# Minibinder edits against SecB

The target was the protein-export protein SecB from Enterobacterales.

Target sequence: MSTQDKTDMMFQIQRIYTKDISFEAPNAVDFFQKDTQPEVMVNLETKSEKLADNLFEVVLSIDVEAIFDEKTAFIGEVKQAGIFSIEGIEDAKLEHCLGAYCPNLLFPYAQECISNLVSRGTFPPLNLAPVNFDALFMNYLQKKTSFGDPALLAAGSCRIT

Starting binder sequence: GYYILFYQDENGNLFLIDEIDDDDDDDDEEIIERFWEIAKEYGIDEYIILMPDGRILIPFRLPQ

Predicted structure:
Amino acid sequence: MSTQDKTDMMFQIQRIYTKDISFEAPNAVDFFQKDTQPEVMVNLETKSEKLADNLFEVVLSIDVEAIFDEKTAFIGEVKQAGIFSIEGIEDAKLEHCLGAYCPNLLFPYAQECISNLVSRGTFPPLNLAPVNFDALFMNYLQKKTSFGDPALLAAGSCRIT
Amino acid sequence: GYYILFYQDENGNLFLIDEIDDDDDDDDEEIIERFWEIAKEYGIDEYIILMPDGRILIPFRLPQ
């Protein structure tokens, strides 16, 4: 037991693939004629599933909805997935890997896909800025758990309330 | 859980602007709209909303 070291940890990408893709532009003609700016909201969600010992699927979903005049200009969806072999880490480190590290690896693929979908509708390209999955995951974890010692994050966090 | 409104700078640093306790009294759209108004008052184009369930919402402006 005392001879085990950190080199026993392993992380390997087995596969990266698109699990779901969709695009609709139900009011495109009306939108093109108005020459107006739509309100665009992007929704990101990460889910993970243990497939077997040390084997996980992580899915990053990007959903985009563009609204003008209370009508849908377009809706796009990408579910970008990866299968990861992860050994030698547990608990909080594993949660961080699945909730931040893996989504960060998937994001460029999902972004390229969603940008292409939007462009197929002849809308301007939707190029998302990089997303700080690490910081967002750490904030989510702290607020979800409500542990008695969030002082590290609270003391170092900048708050505007 | 909480709804959290962040500003994200060009380096990816997140700055908490506001947070609202998810006390099951509000629906998601109402809170999101309140955050949108707050971001407009601060003149912030680059903001992110973290939902109580972990979803990340990013308002986006298409280029002209």

All structures and outcomes here were computed predictions, and binding was never measured.

## 1. D53I/G54L

The D53I/G54L mutant ranked far worse than the starting design, which remained the reference. Binder D53, in a loop, and G54, at the start of strand 4, had only grazed target Y140. The mutant could not be placed reliably on SecB, so there were no new contacts to explain the loss or single out either edit.

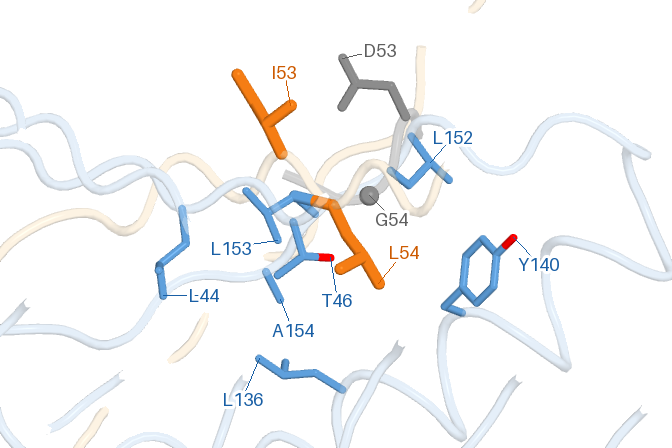
D53I/G54L near target L44, L136 and Y140, with old side chains in gray, new ones in orange and target residues in blue. Throughout, dashed lines are the polar contacts of just the one model drawn; the text counts only contacts that most of the models share.

## 2. W36R/L62Y

Predicted binding was stronger with W36R/L62Y, which became the reference. In the binder's final loop, L62 had lain against target P38, V40, F74, P124 and L126. Y62 kept the packing on P38 and P124 and hydrogen-bonded to the P124 backbone. In the binder's helix, position 36 traded a faint contact with target E39 for one with M41. The new hydrogen bond may have helped, but the edits were not tested separately.

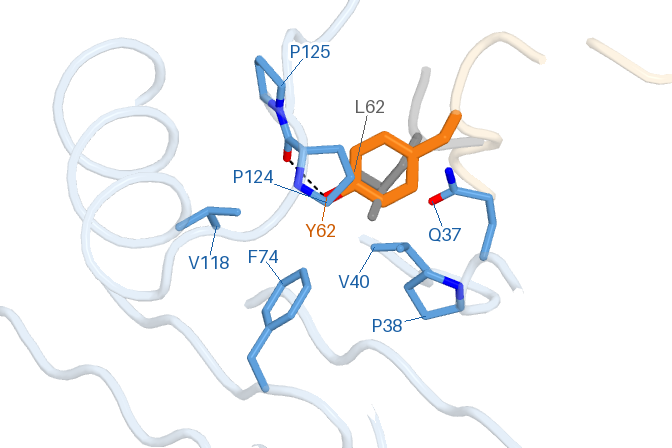
L62Y among target P38, V40, F74 and P124.

## 3. G54Y

G54Y was computed to be favorable and was carried forward. Glycine had made little contact with target L44 and Y140, whereas tyrosine packed against G99, L136, F137 and Y140 and hydrogen-bonded to the G99 backbone. The large side chain probably covered a mostly nonpolar surface that glycine had left open.

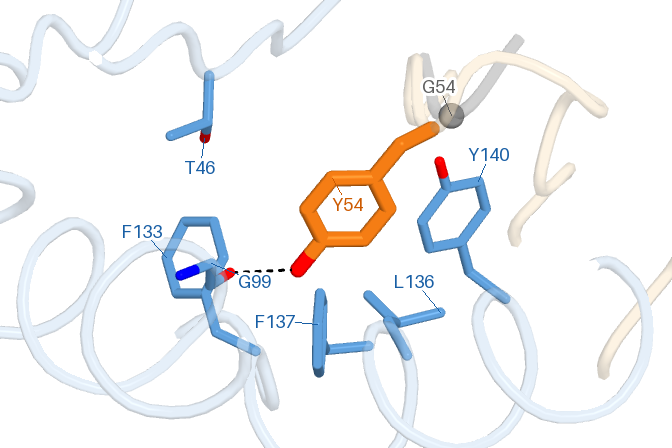
G54Y with target G99, L136, F137 and Y140.

## 4. I4M/P59I

Predicted affinity rose with I4M/P59I, making it the new reference. On binder strand 1, M4 retained isoleucine's contact with target K143 and also reached N139. On strand 4, I59 added target E39 to proline's contact with M41, while neighboring binder F60 gained packing against target V42 and L128. Isoleucine generally suits a strand better than proline, though either edit could have supplied the gain.

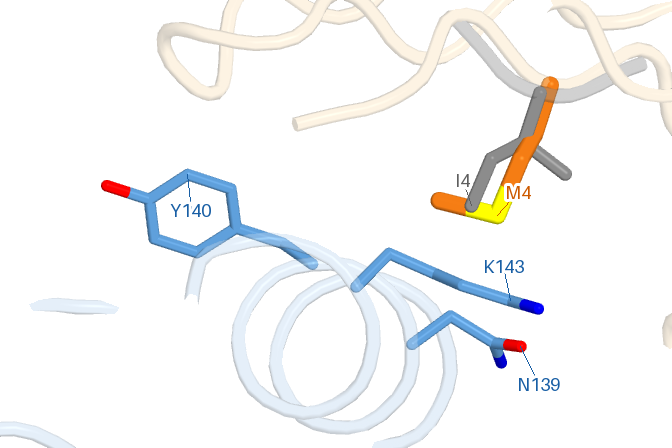
I4M beside target N139, Y140 and K143.

## 5. M4S/P52L

The calculation disfavored M4S/P52L, and it was dropped. The short serine lost methionine's packing on target N139 and scarcely reached K143. In a binder loop, L52 rested against target K143, where proline had only skimmed Y140. That new contact may have been too little to replace the packing lost on strand 1.

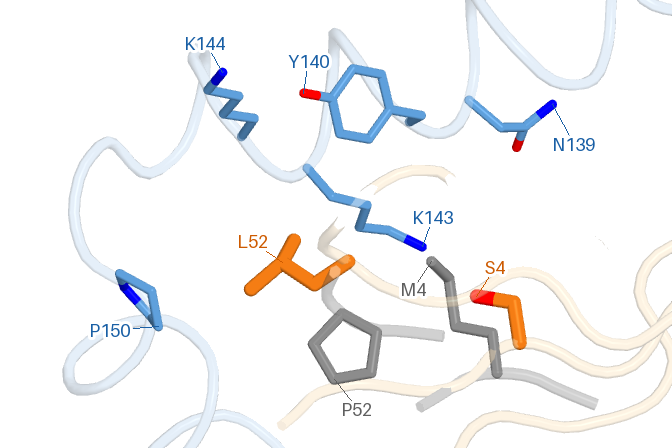
M4S/P52L near target N139, Y140 and K143.

## 6. G1S

G1S ranked about level with the reference and was not kept. The binder's first residue had brushed target K143 as glycine and had no persistent partner as serine, suggesting that this end of the chain contributed little.

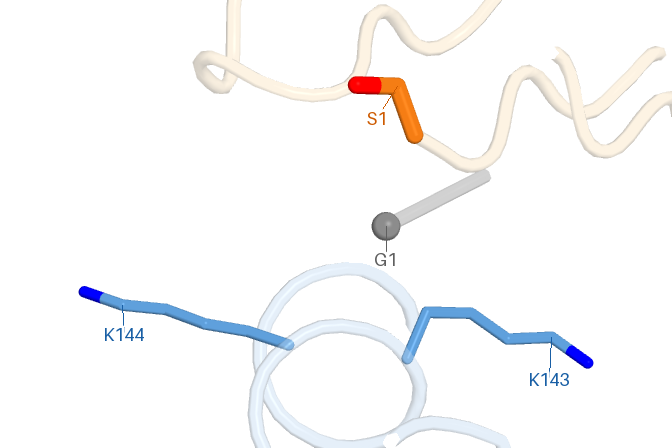
G1S near target K143 and K144.

## 7. G1S/R61P

Predicted binding was essentially unchanged by G1S/R61P, so the reference stood. Binder S1 again found no stable contact. At the end of strand 4, R61 had packed against target Q37 and hydrogen-bonded to its backbone, while proline only grazed P38 and E39. Binder Y62 picked up target F31 and A66, which may have offset any loss.

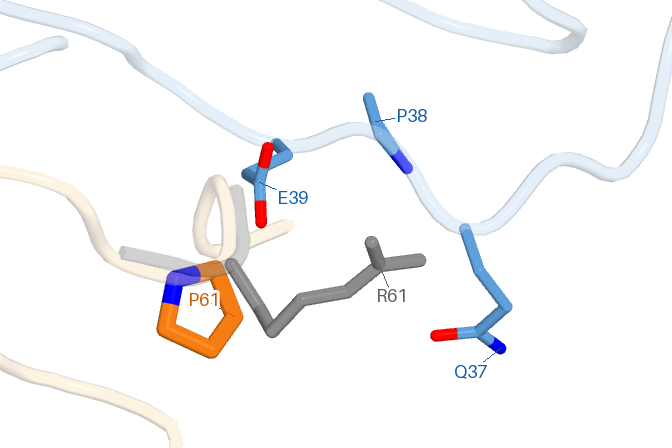
R61P alongside target Q37, P38 and E39.

## 8. E19K/L50Y

With E19K/L50Y, predicted affinity fell sharply, and neither edit was retained. Reversing the charge on binder strand 2 removed the salt bridge from E19 to target K143. On strand 3, L50 had sat against target L136, N139 and Y140, but tyrosine met A135, L136 and A154 in a shifted pose. Binder Y2 and M4 also lost target K143. Charge repulsion, the bulkier ring or both could have displaced the binder.

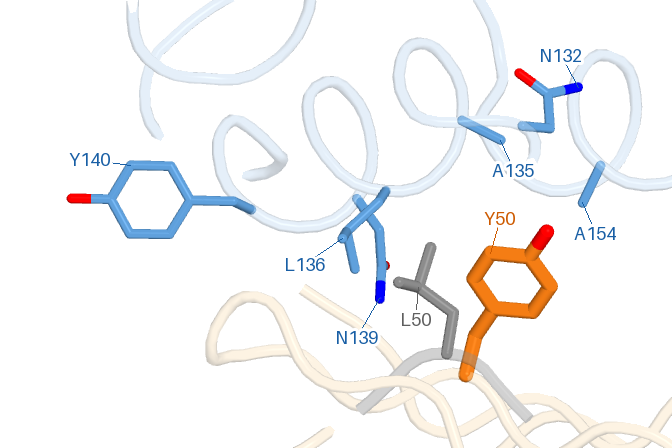
L50Y with target A135, L136, N139, Y140 and A154.

## 9. G1S/L57K

G1S/L57K was computed to be neutral and was not adopted. Binder S1 still lacked a lasting contact. On strand 4, lysine replaced leucine's packing against target N43 with a hydrogen bond to the same residue. This polar neighbor seemed to accept either kind of interaction.

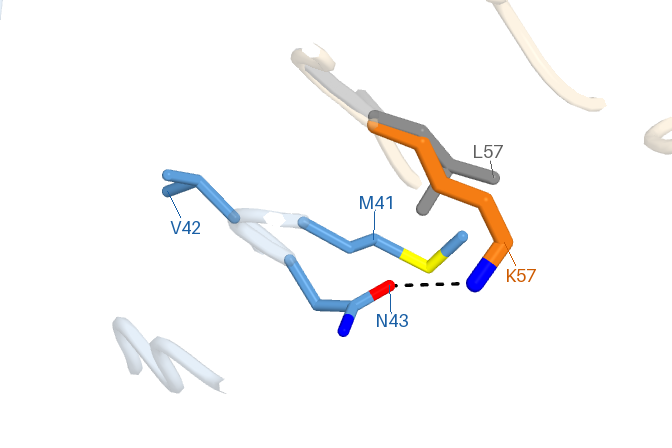
L57K opposite target M41, V42 and N43.

## 10. R61L

R61L made little difference to predicted affinity, leaving the reference in place. Leucine preserved arginine's packing against target Q37 but lost the hydrogen bond to its backbone. Since this was a single edit, it suggested that neither that bond nor the positive charge was essential.

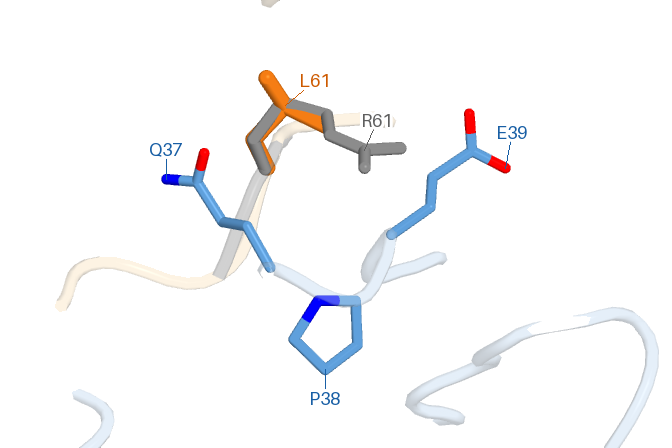
R61L beside target Q37, P38 and E39.

## 11. M51F/Y54F

The M51F/Y54F mutant ranked about the same as the reference and was set aside. Binder position 51, on strand 3, hardly touched target Y140 in either form. Without the hydroxyl, F54 lost the hydrogen bond to target G99, but its ring lay against L136, F137 and Y140. Packing therefore seemed more important here than the hydrogen bond.

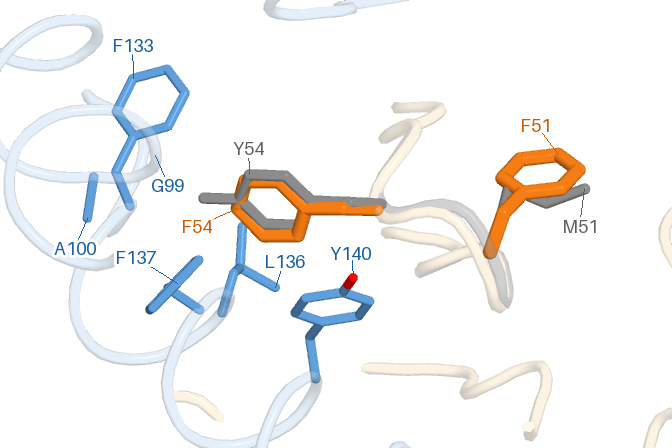
M51F/Y54F with target G99, L136, F137 and Y140.

## 12. L50I/I59M

Predicted binding was weaker for L50I/I59M, which was discarded. Binder I50 kept target L136 and Y140 but lost N139, and binder M59 kept target M41 but lost E39. Strand 1 also gave up contacts with target P130, L136 and N139. Both edits preserved hydrophobic character, pointing to side-chain shape as a likely cause, though their effects could not be separated.

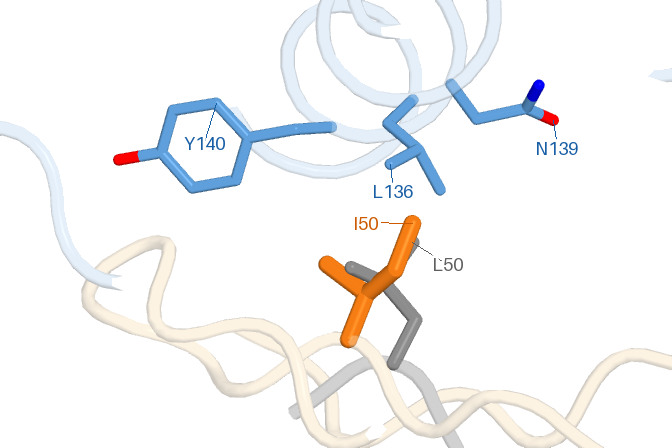
L50I against target L136, N139 and Y140.

## 13. L50K/P63Q

L50K/P63Q was computed to be strongly unfavorable and was not carried forward. The binder shifted, and K50 retained only target L136 of leucine's partners, adding a hydrogen bond to its backbone. In the final loop, Q63 lost proline's packing on target P124 and its backbone hydrogen bond to Q37. Placing a charge on a largely nonpolar patch may have been costly, as may loosening the loop.

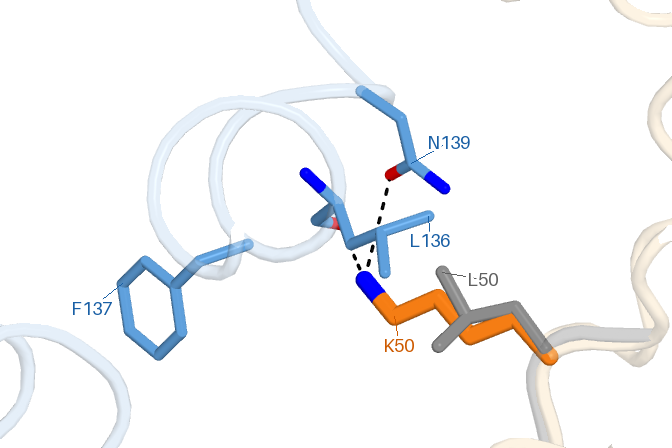
L50K near target L136, F137 and N139, with the old binder superimposed on the new pose.

## 14. Y47V/Y54R

The calculation neither favored nor disfavored Y47V/Y54R, so the reference stayed. On binder strand 3, V47 gave up only a marginal contact with target E39. Like tyrosine, R54 hydrogen-bonded to the target G99 backbone and packed against F137 and Y140. A long side chain with a polar tip could apparently stand in for the ring.

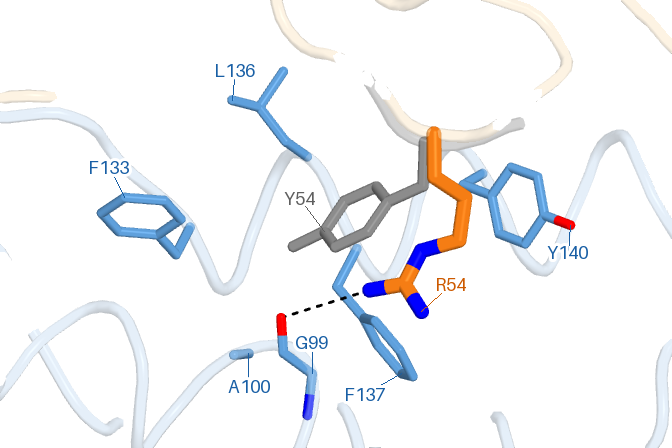
Y54R among target G99, F137 and Y140.

## 15. Y54D

Y54D ranked worse, and tyrosine was retained. Aspartate touched and hydrogen-bonded to target Y140 but no longer reached G99 or F137. Binder L50 also lost its packing on target L136 and N139. The short, charged side chain probably could not cover the surface that tyrosine, phenylalanine and arginine had spanned.

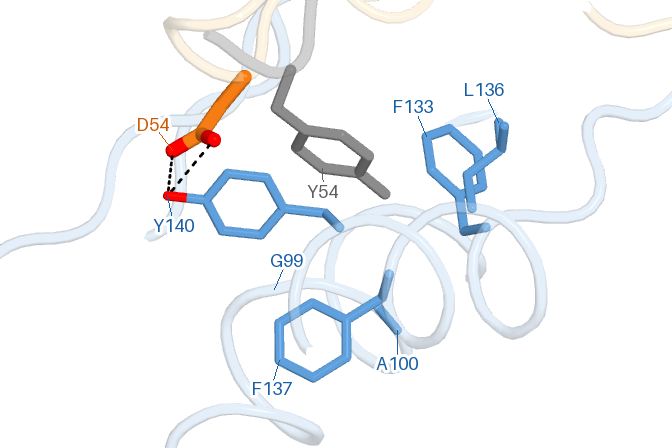
Y54D with target G99, L136, F137 and Y140.

## 16. F60M/R61P

Predicted affinity held roughly steady with F60M/R61P, which was not adopted. Binder M60 kept the backbone pairing and packing with target V40 but lost phenylalanine's contacts with V42, L126 and L128. Binder P61 again gave up target Q37. The contacts did not readily explain why so much lost packing was tolerated, although the surviving backbone bond may have helped.

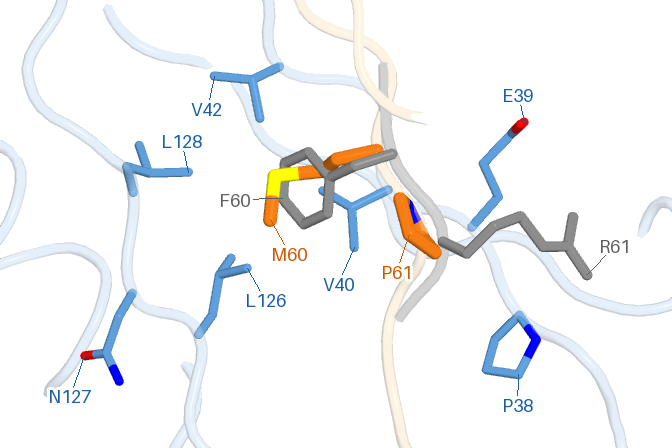
F60M/R61P near target P38, V40, V42, L126 and L128.

## 17. E19G/I56V

E19G/I56V ranked on a par with the reference and did not replace it. Glycine removed the salt bridge to target K143. Binder V56 stayed paired with the target L44 backbone and packed against L44 and L136, where isoleucine had met F133 and L136. The salt bridge appeared dispensable here, so its loss alone was unlikely to explain mutant 8.

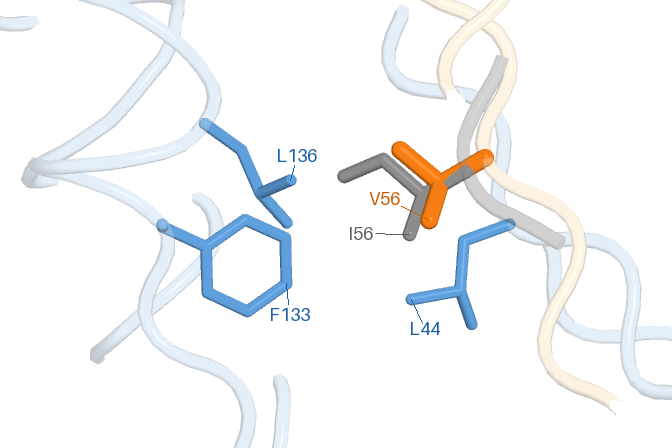
I56V with target L44, F133 and L136.

## 18. Y2D

Y2D left predicted binding much as it was and was not kept. On binder strand 1, tyrosine had leaned against target K143. Aspartate scarcely reached that lysine and formed no salt bridge despite its opposite charge, so this position appeared to matter little.

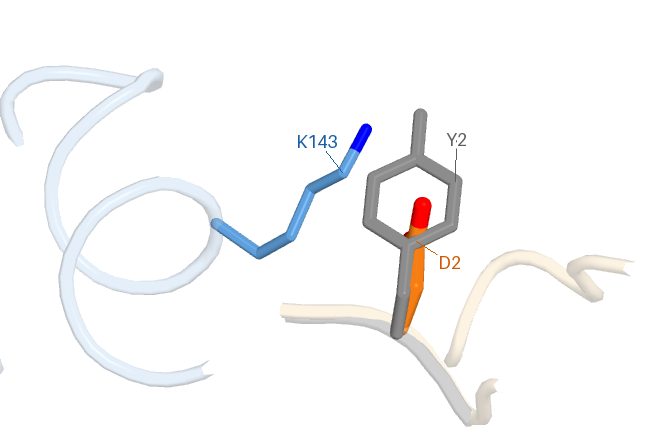
Y2D beside target K143.

## 19. L50D/I58V

The calculation heavily disfavored L50D/I58V, and the reference was retained. Binder L50 had covered target L136, N139 and Y140, while binder I58 had paired with the target V42 backbone and packed on L44. No reliable binding mode emerged for the mutant. Burying an acid at position 50 was a plausible cause, but the smaller valine could also have contributed.

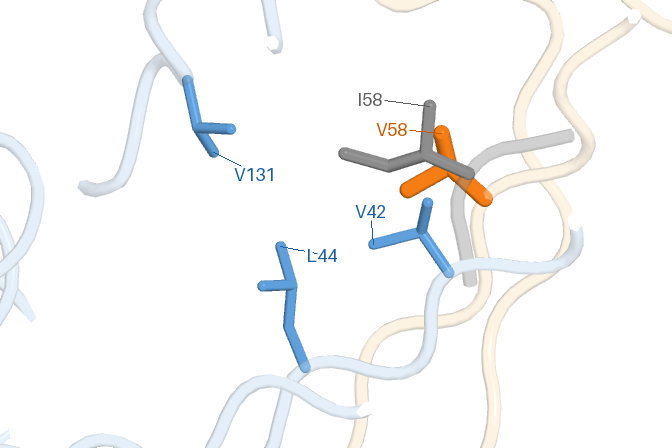
I58V near target V42, L44 and V131.

## Final design

The best design overall was mutant 4, carrying I4M/W36R/G54Y/P59I/L62Y relative to the start. It ranked far better than the starting design, and its interface was predicted with confidence. In that model, binder R36 formed a salt bridge with target E39, and binder Y62 packed against target P38, V40, F74, P124 and L126.

Final binder sequence: GYYMLFYQDENGNLFLIDEIDDDDDDDDEEIIERFREIAKEYGIDEYIILMPDYRILIIFRYPQ

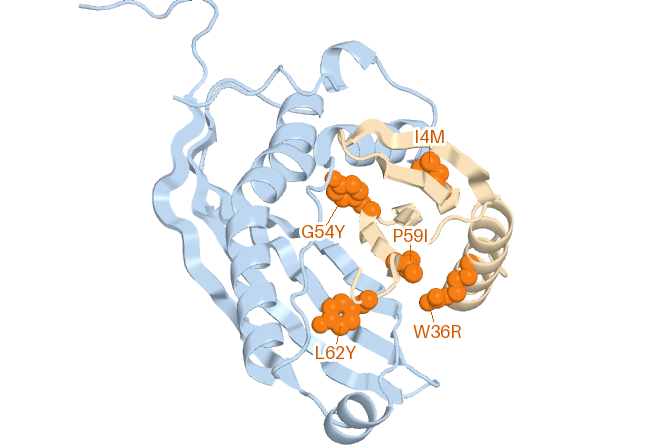
The final complex, with SecB in pale blue, the binder in pale orange and side chains that differ from the start as orange spheres.

## What the predictions favored

The predictions favored a binder strand running along SecB's own, with the backbones of binder residues 56, 58 and 60 bonded to target L44, V42 and V40. These positions carried hydrophobic side chains, with valine tolerated at 56 and methionine at 60. The best design also had methionine at 4, arginine at 36, isoleucine at 59 and tyrosine at 62, though each arrived alongside another edit.

Facing the target helix around L136 to Y140, the calculation favored leucine at binder position 50 and a large side chain at 54. Tyrosine at 54 gave the only gain traced to a single edit, and mutants with phenylalanine or arginine there ranked similarly. Binder positions 1, 2, 57 and 61 were permissive.

The predictions argued against aspartate at 54 and against replacing L50. Every mutant that changed L50 ranked worse, and far worse with a charged or aromatic residue, although each included a second edit. D53I/G54L and M4S/P52L were also combinations to avoid.